# An antibody Fv against a Bacillales glutaredoxin domain

The binder covered a surface of loops and helix ends on a glutaredoxin domain-containing protein from Bacillales. A cysteine-bearing loop led into a helix with an exposed tyrosine. Beside it lay a loop of mostly small residues and a stretch that ran from hydrophobic side chains into charged ones.

Target sequence: MSSFEVIVYISSGCPYCEKVKTQLNDWGIEHELRNVSLHKEYFDELRAKKLSGTPATYVNGKLILGFQEKKFKKAFGIEEKDESTPEVSK

Starting Fv: VH: QVQLVQSGAEVKKPGASVKVSCKGSGYTTTFAIDHWVRQAPGQRLEWIGEIYLDSGDARYNQKFKGRVTLTVDISASTAYMELSSLRSEDTAVYYCARLLFEDNYISIWGQGTLVTVSS VL: DVVMTQSPLSLPVTPGEPASISCRSSQSLVTSDGYSVLNWYLQKPGQSPQLLIYGASGRFSGVPDRFSGSGSGTDFTLKISRVEAEDVGVYYCMQLLEYPLTFGQGTKVEIK

Predicted complex (target, then binder):
């Protein structure tokens, strides 16, 4: 069981934020959402980090912008699945 | 101001490949996701795929069954779409379009590249 | 795939009159925080698409206020309060929520 500190800065009505939230929930990864549309203090945090938009995800302090699936898989130690052809058993 | 300029029109035979380029003026100053969209004559817009400009992480419409490859050359401020095993139904105008991180919607479009596939 | 269905597909209009375009999605376009994510584009003759409306009802920068979007969930409407000659072209709805991203068939608006 891995323990991660995961913070996701999101905006209201943001499609890529929804993609991140869905994927983290599907993987069973606990996370804190910081909605910058609803909370000025979170918007100010985002600006202080010199970030111009959402989603911005911190995994143990390491930033992932957008919904970059490969970066998320690497951060959580999740193996990539080859989608191009059926796998042959070794 | 971000502007997308695409390579010129192409005429190809069935079975060939085509590589369309998309050069952005603001490529290095804003985190972005480039999308590729095509439009066959008189048809609706069709999404081909997307690519993250900072990493080359790409996702594709399964309809193309691995015939499409998206790449990025950050040093040249240029994204590429390569479509292989061309068929006559691939005749279309191909657009690159950009989703800026601060906006989260596709708002910037290249001028389009006509690819004609004929024997 | 999320299927986007527009009606009408052809809309001849008289300048100065209102116009209304419907878009229906095959599944809900609602985010987990209750917002409907549906965009509208106009492709004028010979041009690339241009964004008009985002998030069902948000007007993109520089878009005239005669354009308005409404609806939620699966049923959406684009309205033009008074059509001008420069509004001719093909209007597309688009969903950005589910892969693959998909567009409606388009509604061709032309002066009659």
């Amino acid at each position: 069981m891995s323990s991660f500190e995961v913070i996701v800065y999101i905006s209201s009505g943001c499609p890529y934020c929804e993609k991140v939230k869905t994927q983290l929930n599907d993987w069973g990864i606990e996370h804190e959402l910081r909605n910058v549309s609803l909370h000025k203090e979170y918007f100010d945090e985002l600006r202080a980090k010199k970030l111009s938009g959402t989603p911005a995800t911190y995994v143990n302090g390491k930033l992932i912008l957008g919904f970059q699936e490969k970066k998320f898989k690497k951060a959580f130690g999740i193996e990539e699945k080859d989608e191009s052809t059926p796998e042959v058993s070794k | 101001q971000v502007q997308l300029v695409q390579s010129g029109a192409e005429v190809k035979k069935p079975g060939a490949s085509v590589k369309v380029s998309c050069k952005g003026s603001g490529y290095t100053t804003t985190f972005a996701i480039d999308h590729w969209v095509r439009q066959a004559p008189g048809q609706r817009l069709e999404w081909i795929g997307e690519i993250y400009l900072d990493s080359g992480d790409a996702r594709y419409n399964q309809k193309f069954k691995g015939r499409v490859t998206l790449t990025v050359d950050i040093s040249a401020s240029t994204a590429y779409m390569e479509l292989s095993s061309l068929r006559s139904e691939d005749t279309a105008v191909y657009y690159c379009a950009r989703l800026l991180f601060e906006d989260n919607y596709i708002s910037i479009w290249g001028q389009g590249t006509l690819v004609t596939v004929s024997s | 795939d999320v299927v986007m269905t527009q009606s009408p597909l052809s809309l001849p209009v008289t300048p100065g009159e209102p116009a209304s375009i419907s878009c229906r999605s095959s599944q809900s376009l609602v985010t987990s925080d209750g917002y409907s994510v549906l965009n509208w584009y106009l492709q004028k003759p010979g041009q690339s698409p241009q964004l008009l409306i985002y998030g069902a009802s948000g007007r993109f920068s520089g878009v005239p206020d005669r354009f308005s979007g409404s609806g939620s969930g699966t049923d959406f409407t684009l309205k033009i309060s008074r059509v001008e000659a420069e509004d001719v072209g093909v209007y597309y709805c688009m969903q950005l929520l589910e892969y693959p991203l998909t567009f409606g068939q388009g509604t061709k608006v032309e002066i009659k």

Numbering is sequential along each chain. Binder residues are marked heavy or light, and unmarked residues belong to the target. All structures and outcomes here are computed predictions, plausible but untested by experiment. Each candidate was made from, and compared with, the best design so far, called the incumbent.

## Light CDR1 and heavy CDR2

S to W at light position 32 was predicted to be highly detrimental. The serine had hydrogen-bonded to E18 and K21. Tryptophan probably could not fit this polar site, although the candidate's placement was too uncertain to show how.

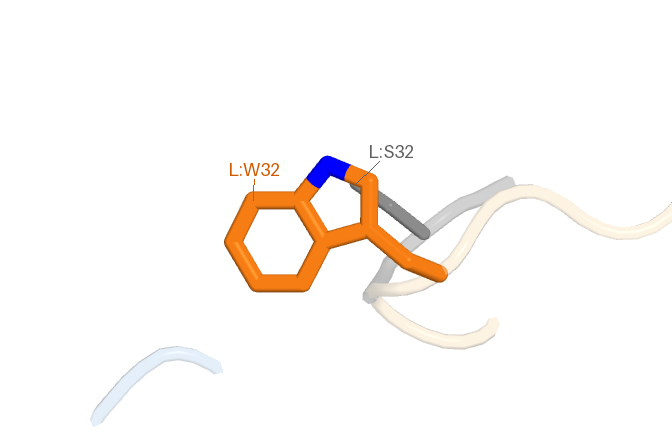
S to W at light position 32, with the old binder laid onto the new pose, the old side chain gray and the new orange; target residues, blue elsewhere, were too distant to draw. In every panel, a dashed line is a polar contact in that particular model; only those that persist from model to model count as bonds in the text.

Between Y to T at heavy position 52 and the incumbent, the computed advantage lay heavily with the incumbent. The tyrosine had rested against F67 and Q68 and hydrogen-bonded to the F67 backbone. Threonine presumably lacked the reach, but no reliable model of the complex emerged.

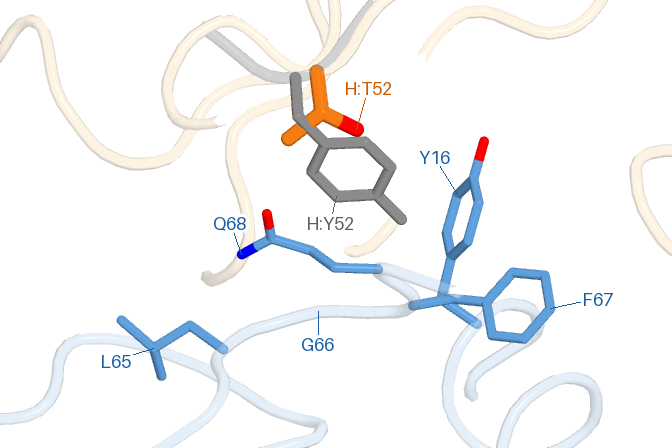
Y to T at heavy position 52, shown with Y16, F67 and Q68.

With T to E at light position 31, predicted affinity fell. The threonine had touched G13 and E18, so a glutamate may have been repelled by E18. The new binding arrangement was uncertain, and the starting design remained the incumbent.

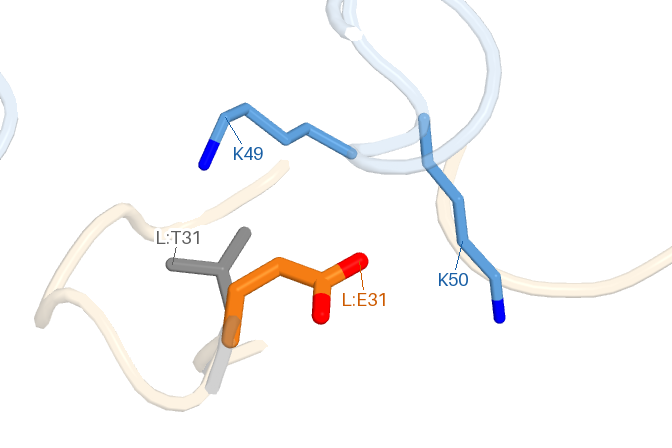
T to E at light position 31, with the old binder laid onto the new pose and K49 and K50 drawn.

## The CDR3 loops

Taken alone, F to L at heavy position 101 seemed likely, as modelled, to bind far more tightly. The phenylalanine had lain against G53, T54, P55 and L65. Leucine met G53 and G66, and its backbone hydrogen-bonded to that of T54. Nearby, heavy E102 gained a hydrogen bond to S52, and heavy N104 settled against C14 and P15. The smaller side chain may have let the whole loop sit closer. This candidate became the incumbent.

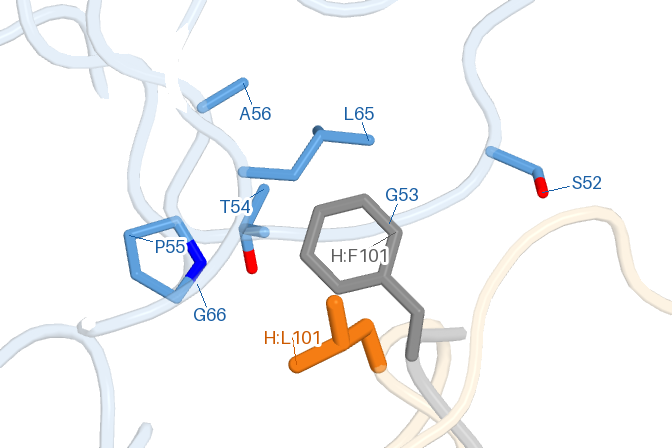
F to L at heavy position 101, shown with G53, T54, P55, L65 and G66.

Predicted binding after N to W at heavy position 104 was far weaker. The asparagine had fitted against C14, P15 and Y16, hydrogen-bonding to the backbones of Y16 and T54. Tryptophan touched S11 and C14 and bonded to T54, but left P15 and Y16. A compact amide, able to both donate and accept hydrogen bonds, apparently suited this exposed backbone better.

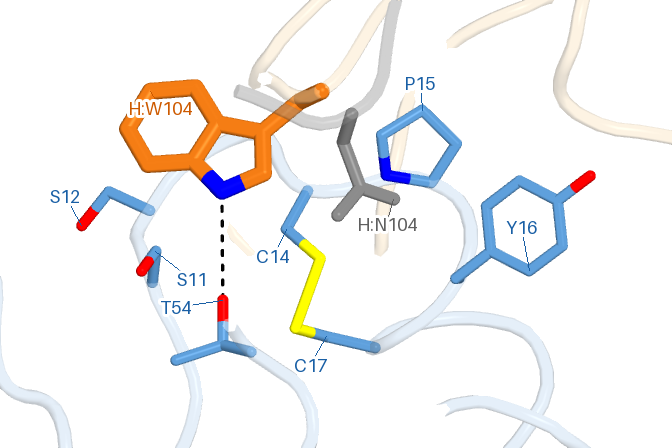
N to W at heavy position 104, shown with S11, C14, P15, Y16 and T54.

The computed verdict on Y to D at light position 99 was strongly unfavorable. Contact with K19 and F67 gave way to a salt bridge with K19. Heavy R59 lost its own bridge to E69 and came near the like-charged K19, while heavy L101 lost G53 and heavy N104 its bond to Y16. The new ion pair evidently did not repay the loss of the ring.

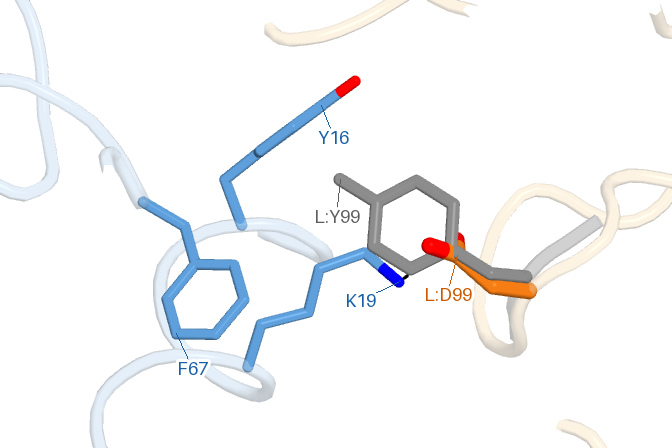
Y to D at light position 99, shown with Y16, K19 and F67.

## The CDR1 loops and heavy CDR2

Set against the incumbent, Y to K at light position 35 held a large predicted advantage and was carried forward. Lysine lay against S12 and G13 just as tyrosine had, and light D33 gained contact with S12. So small a change in contacts did not explain the size of the gain.

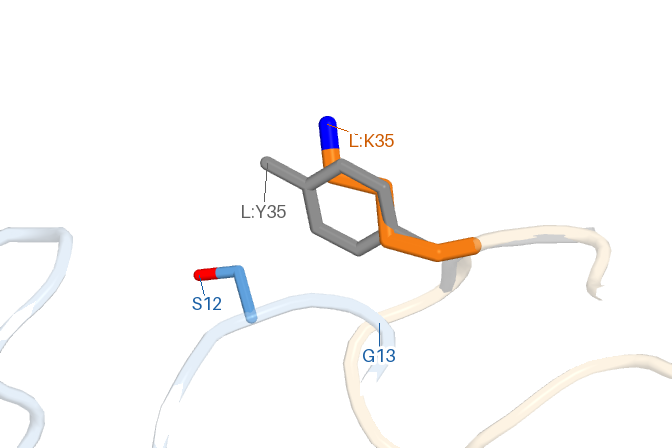
Y to K at light position 35, shown with S12 and G13.

When Y to T at heavy position 52 was tried on this incumbent, computed affinity fell. Tyrosine had spanned G66, F67 and Q68 and bonded to the F67 backbone, whereas threonine reached only Q68. Light T31 also lost touch with G13. Both candidates at this position suggested that a hydroxyl was not enough without the long, flat ring.

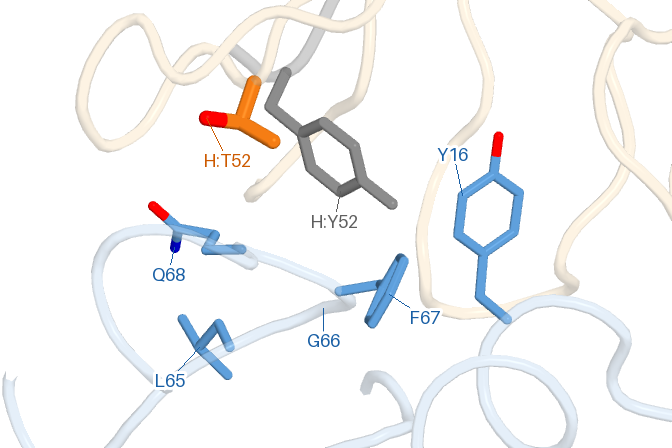
Y to T at heavy position 52, shown with G66, F67 and Q68.

Together, F to E at heavy position 31 and D to E at heavy position 57 were expected to tighten binding, and both entered the incumbent. Heavy F31 had leaned on L51, S52 and L65; its replacement kept L51 and hydrogen-bonded to the backbones of S52 and G53. Heavy E57 kept the aspartate's contact with Q68 and K70 and extended its backbone bonding from E69 to K70 and K71. Carboxylates suit the free backbone NH groups of loops and helix starts, but neither substitution could be credited separately.

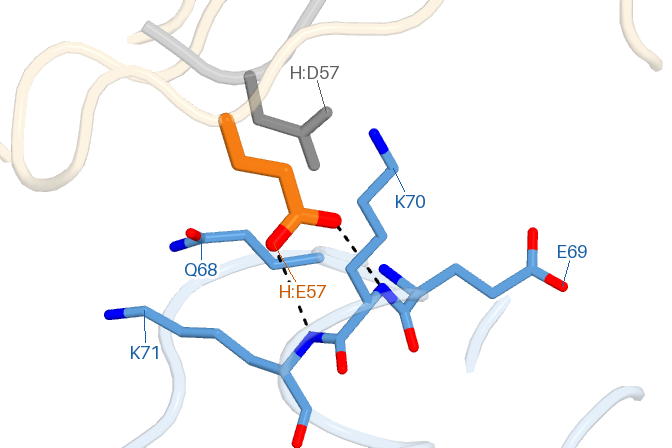
D to E at heavy position 57, shown with Q68, E69, K70 and K71.

Modelled binding after E to N at heavy position 57 was about the same, and the glutamate stayed. Asparagine exchanged the backbone bonds at E69, K70 and K71 for a hydrogen bond to Q68. Those bonds, however apt they looked, seemed dispensable.

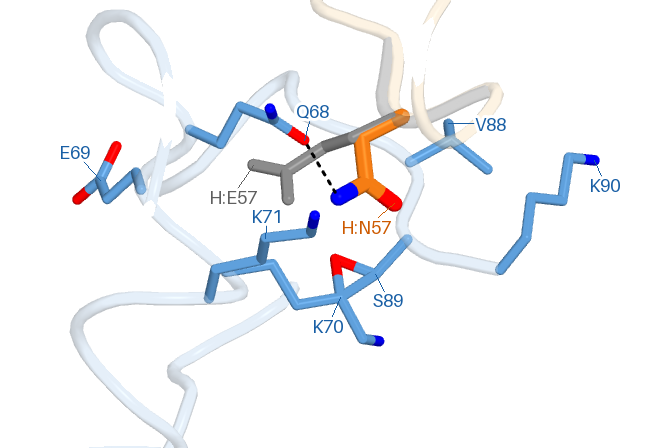
E to N at heavy position 57, shown with Q68 through K71 and V88 through K90.

## Around the target's Y16 and Q68

The pairing of E to Y at heavy position 31 with N to F at heavy position 104 was predicted to be detrimental. Heavy Y31 touched L51 and L65 but lacked the bonds to the S52 and G53 backbones. Heavy F104 lay along S11, G13, C14 and P15 without bonding to Y16 or T54. Both traded hydrogen bonds for aromatic contact, and either could have caused the decline.

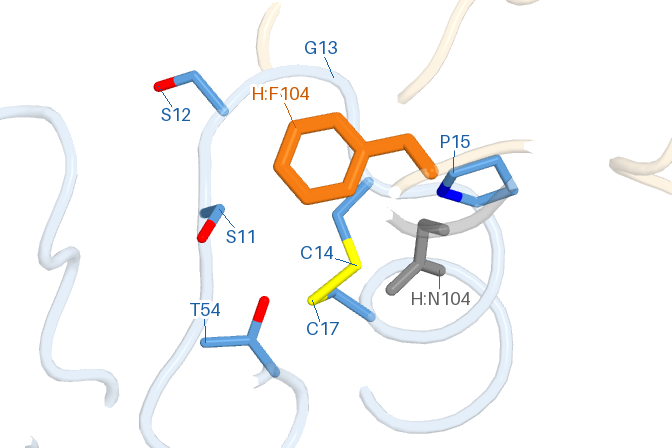
N to F at heavy position 104, shown with S11, G13, C14, P15 and T54.

A candidate with S to H at heavy position 55 and V to S at light position 37 roughly tied with the incumbent in predicted binding and was not kept. Histidine replaced a hydrogen bond to Q68 with contact against K71. Light V37 had met G13 and P15, whereas serine only grazed P15. Both sites may have been tolerant, or the effects may have cancelled.

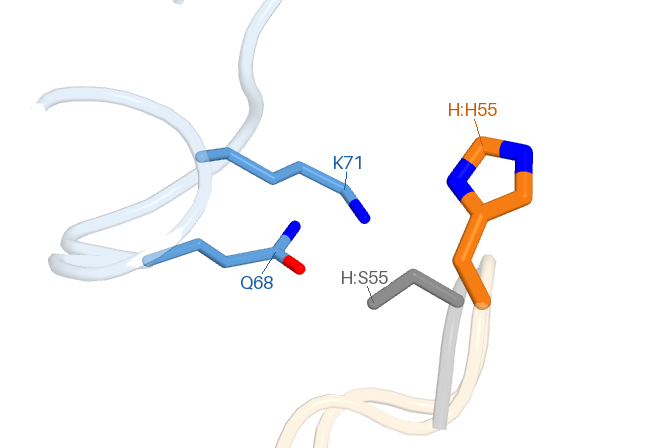
S to H at heavy position 55, shown with Q68 and K71.

With D to G at heavy position 54 and L to W at heavy position 101, expected affinity dropped. Glycine gave up contact with L65, a hydrogen bond to Q68 and a salt bridge with K71. Tryptophan touched L65 and G66 but lost the backbone bond to T54, while heavy E31 slipped from L51 and G53. A penalty for bulk at heavy position 101 would agree with the phenylalanine result, though the missing aspartate could equally have been responsible.

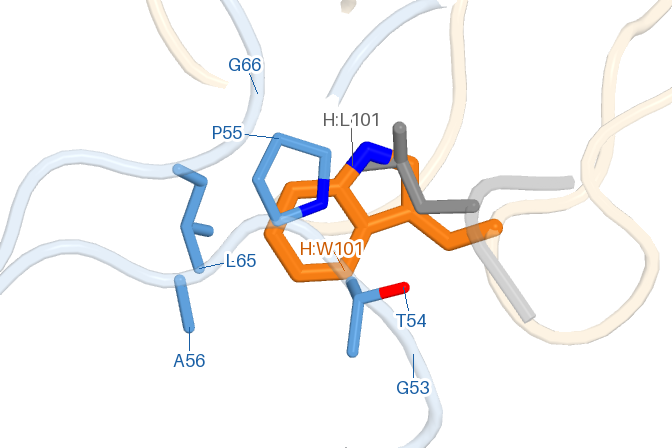
L to W at heavy position 101, shown with G53, T54, L65 and G66.

After L to R at heavy position 99 and Y to K at light position 99, computed binding was much weaker. The arginine still lay against Y16, as leucine had, while the lysine left K19 and F67 and hydrogen-bonded to Y16. The binder shifted, losing the bonds from heavy E57 to K71 and heavy N104 to Y16. Added positive charge was probably unwelcome on this aromatic patch near K19, but the two effects were not separated.

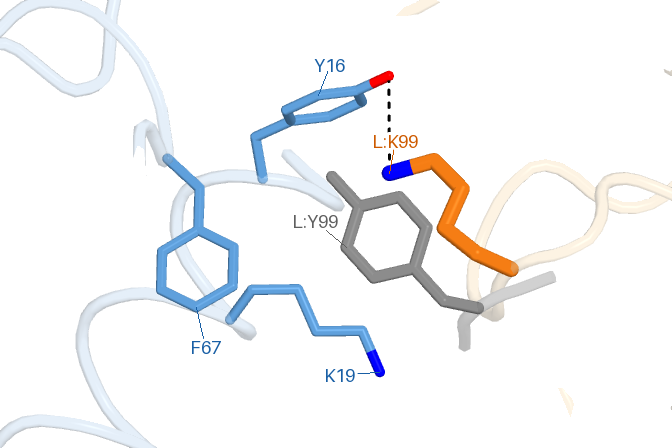
Y to K at light position 99, shown with Y16, K19 and F67.

## Heavy CDR2 and CDR1

E to W at heavy position 57 was predicted to be inconsequential and was not adopted. Tryptophan gave up the backbone hydrogen bonds and spread over Q68, E69, K70 and E87, while heavy R59 gained a bond to the F67 backbone. Similar results for an acid, an amide and a large ring pointed to a permissive site.

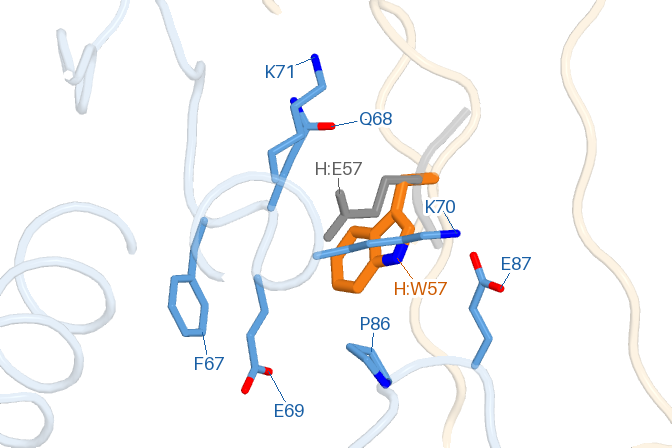
E to W at heavy position 57, shown with Q68, E69, K70 and E87.

On its own, T to I at heavy position 28 was expected to bind about as tightly as the incumbent, which stood. Neither side chain made lasting contact with the target, the likely reason for the indifference.

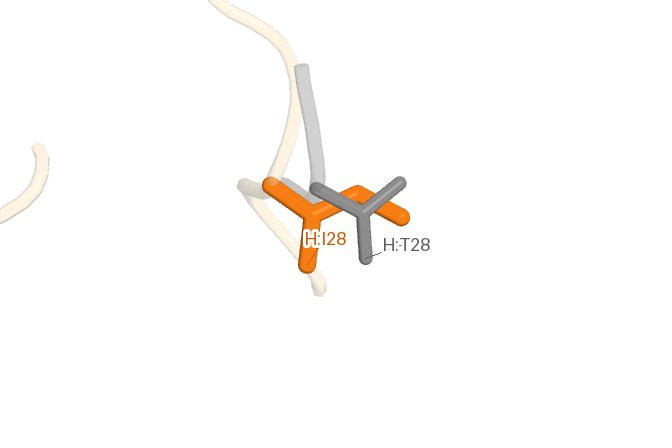
T to I at heavy position 28, with no target residue near enough to draw.

## The whole interface

The best design carried F to E at heavy position 31, D to E at heavy position 57, F to L at heavy position 101 and Y to K at light position 35. It was predicted to bind far better than the start, with a confidently modelled interface.

Its sequence: VH: QVQLVQSGAEVKKPGASVKVSCKGSGYTTTEAIDHWVRQAPGQRLEWIGEIYLDSGEARYNQKFKGRVTLTVDISASTAYMELSSLRSEDTAVYYCARLLLEDNYISIWGQGTLVTVSS VL: DVVMTQSPLSLPVTPGEPASISCRSSQSLVTSDGKSVLNWYLQKPGQSPQLLIYGASGRFSGVPDRFSGSGSGTDFTLKISRVEAEDVGVYYCMQLLEYPLTFGQGTKVEIK

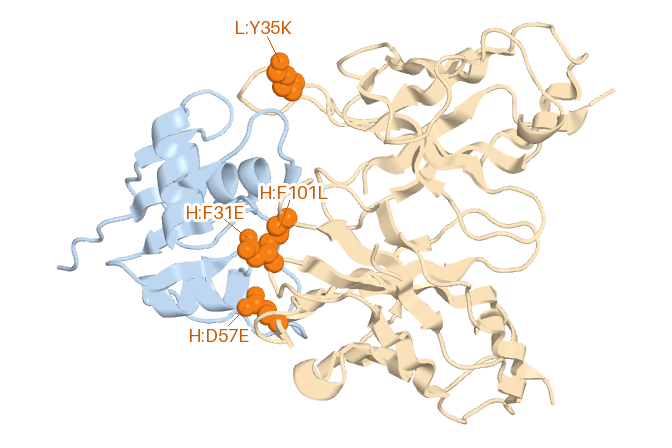
The final complex, with the target pale blue, the binder pale orange and the side chains that differ from the start as orange spheres.

The predictions favored tyrosines at heavy position 52 and light position 99 against the F67 region. They preferred compact residues where the target exposed its backbone: leucine at heavy position 101 and asparagine at heavy position 104. Near E18 they favored threonine and serine at light positions 31 and 32, and beside S12 they preferred lysine to tyrosine at light position 35. Glutamate at heavy position 31, aspartate at heavy position 54 and leucine at heavy position 99 had support only from paired substitutions, while heavy position 57 accepted varied chemistry.

The predictions argued against large rings at heavy positions 101 and 104 or light position 32, an acid beside E18, and short polar replacements for either tyrosine facing F67. More tentatively, they also disfavored added positive charge around Y16.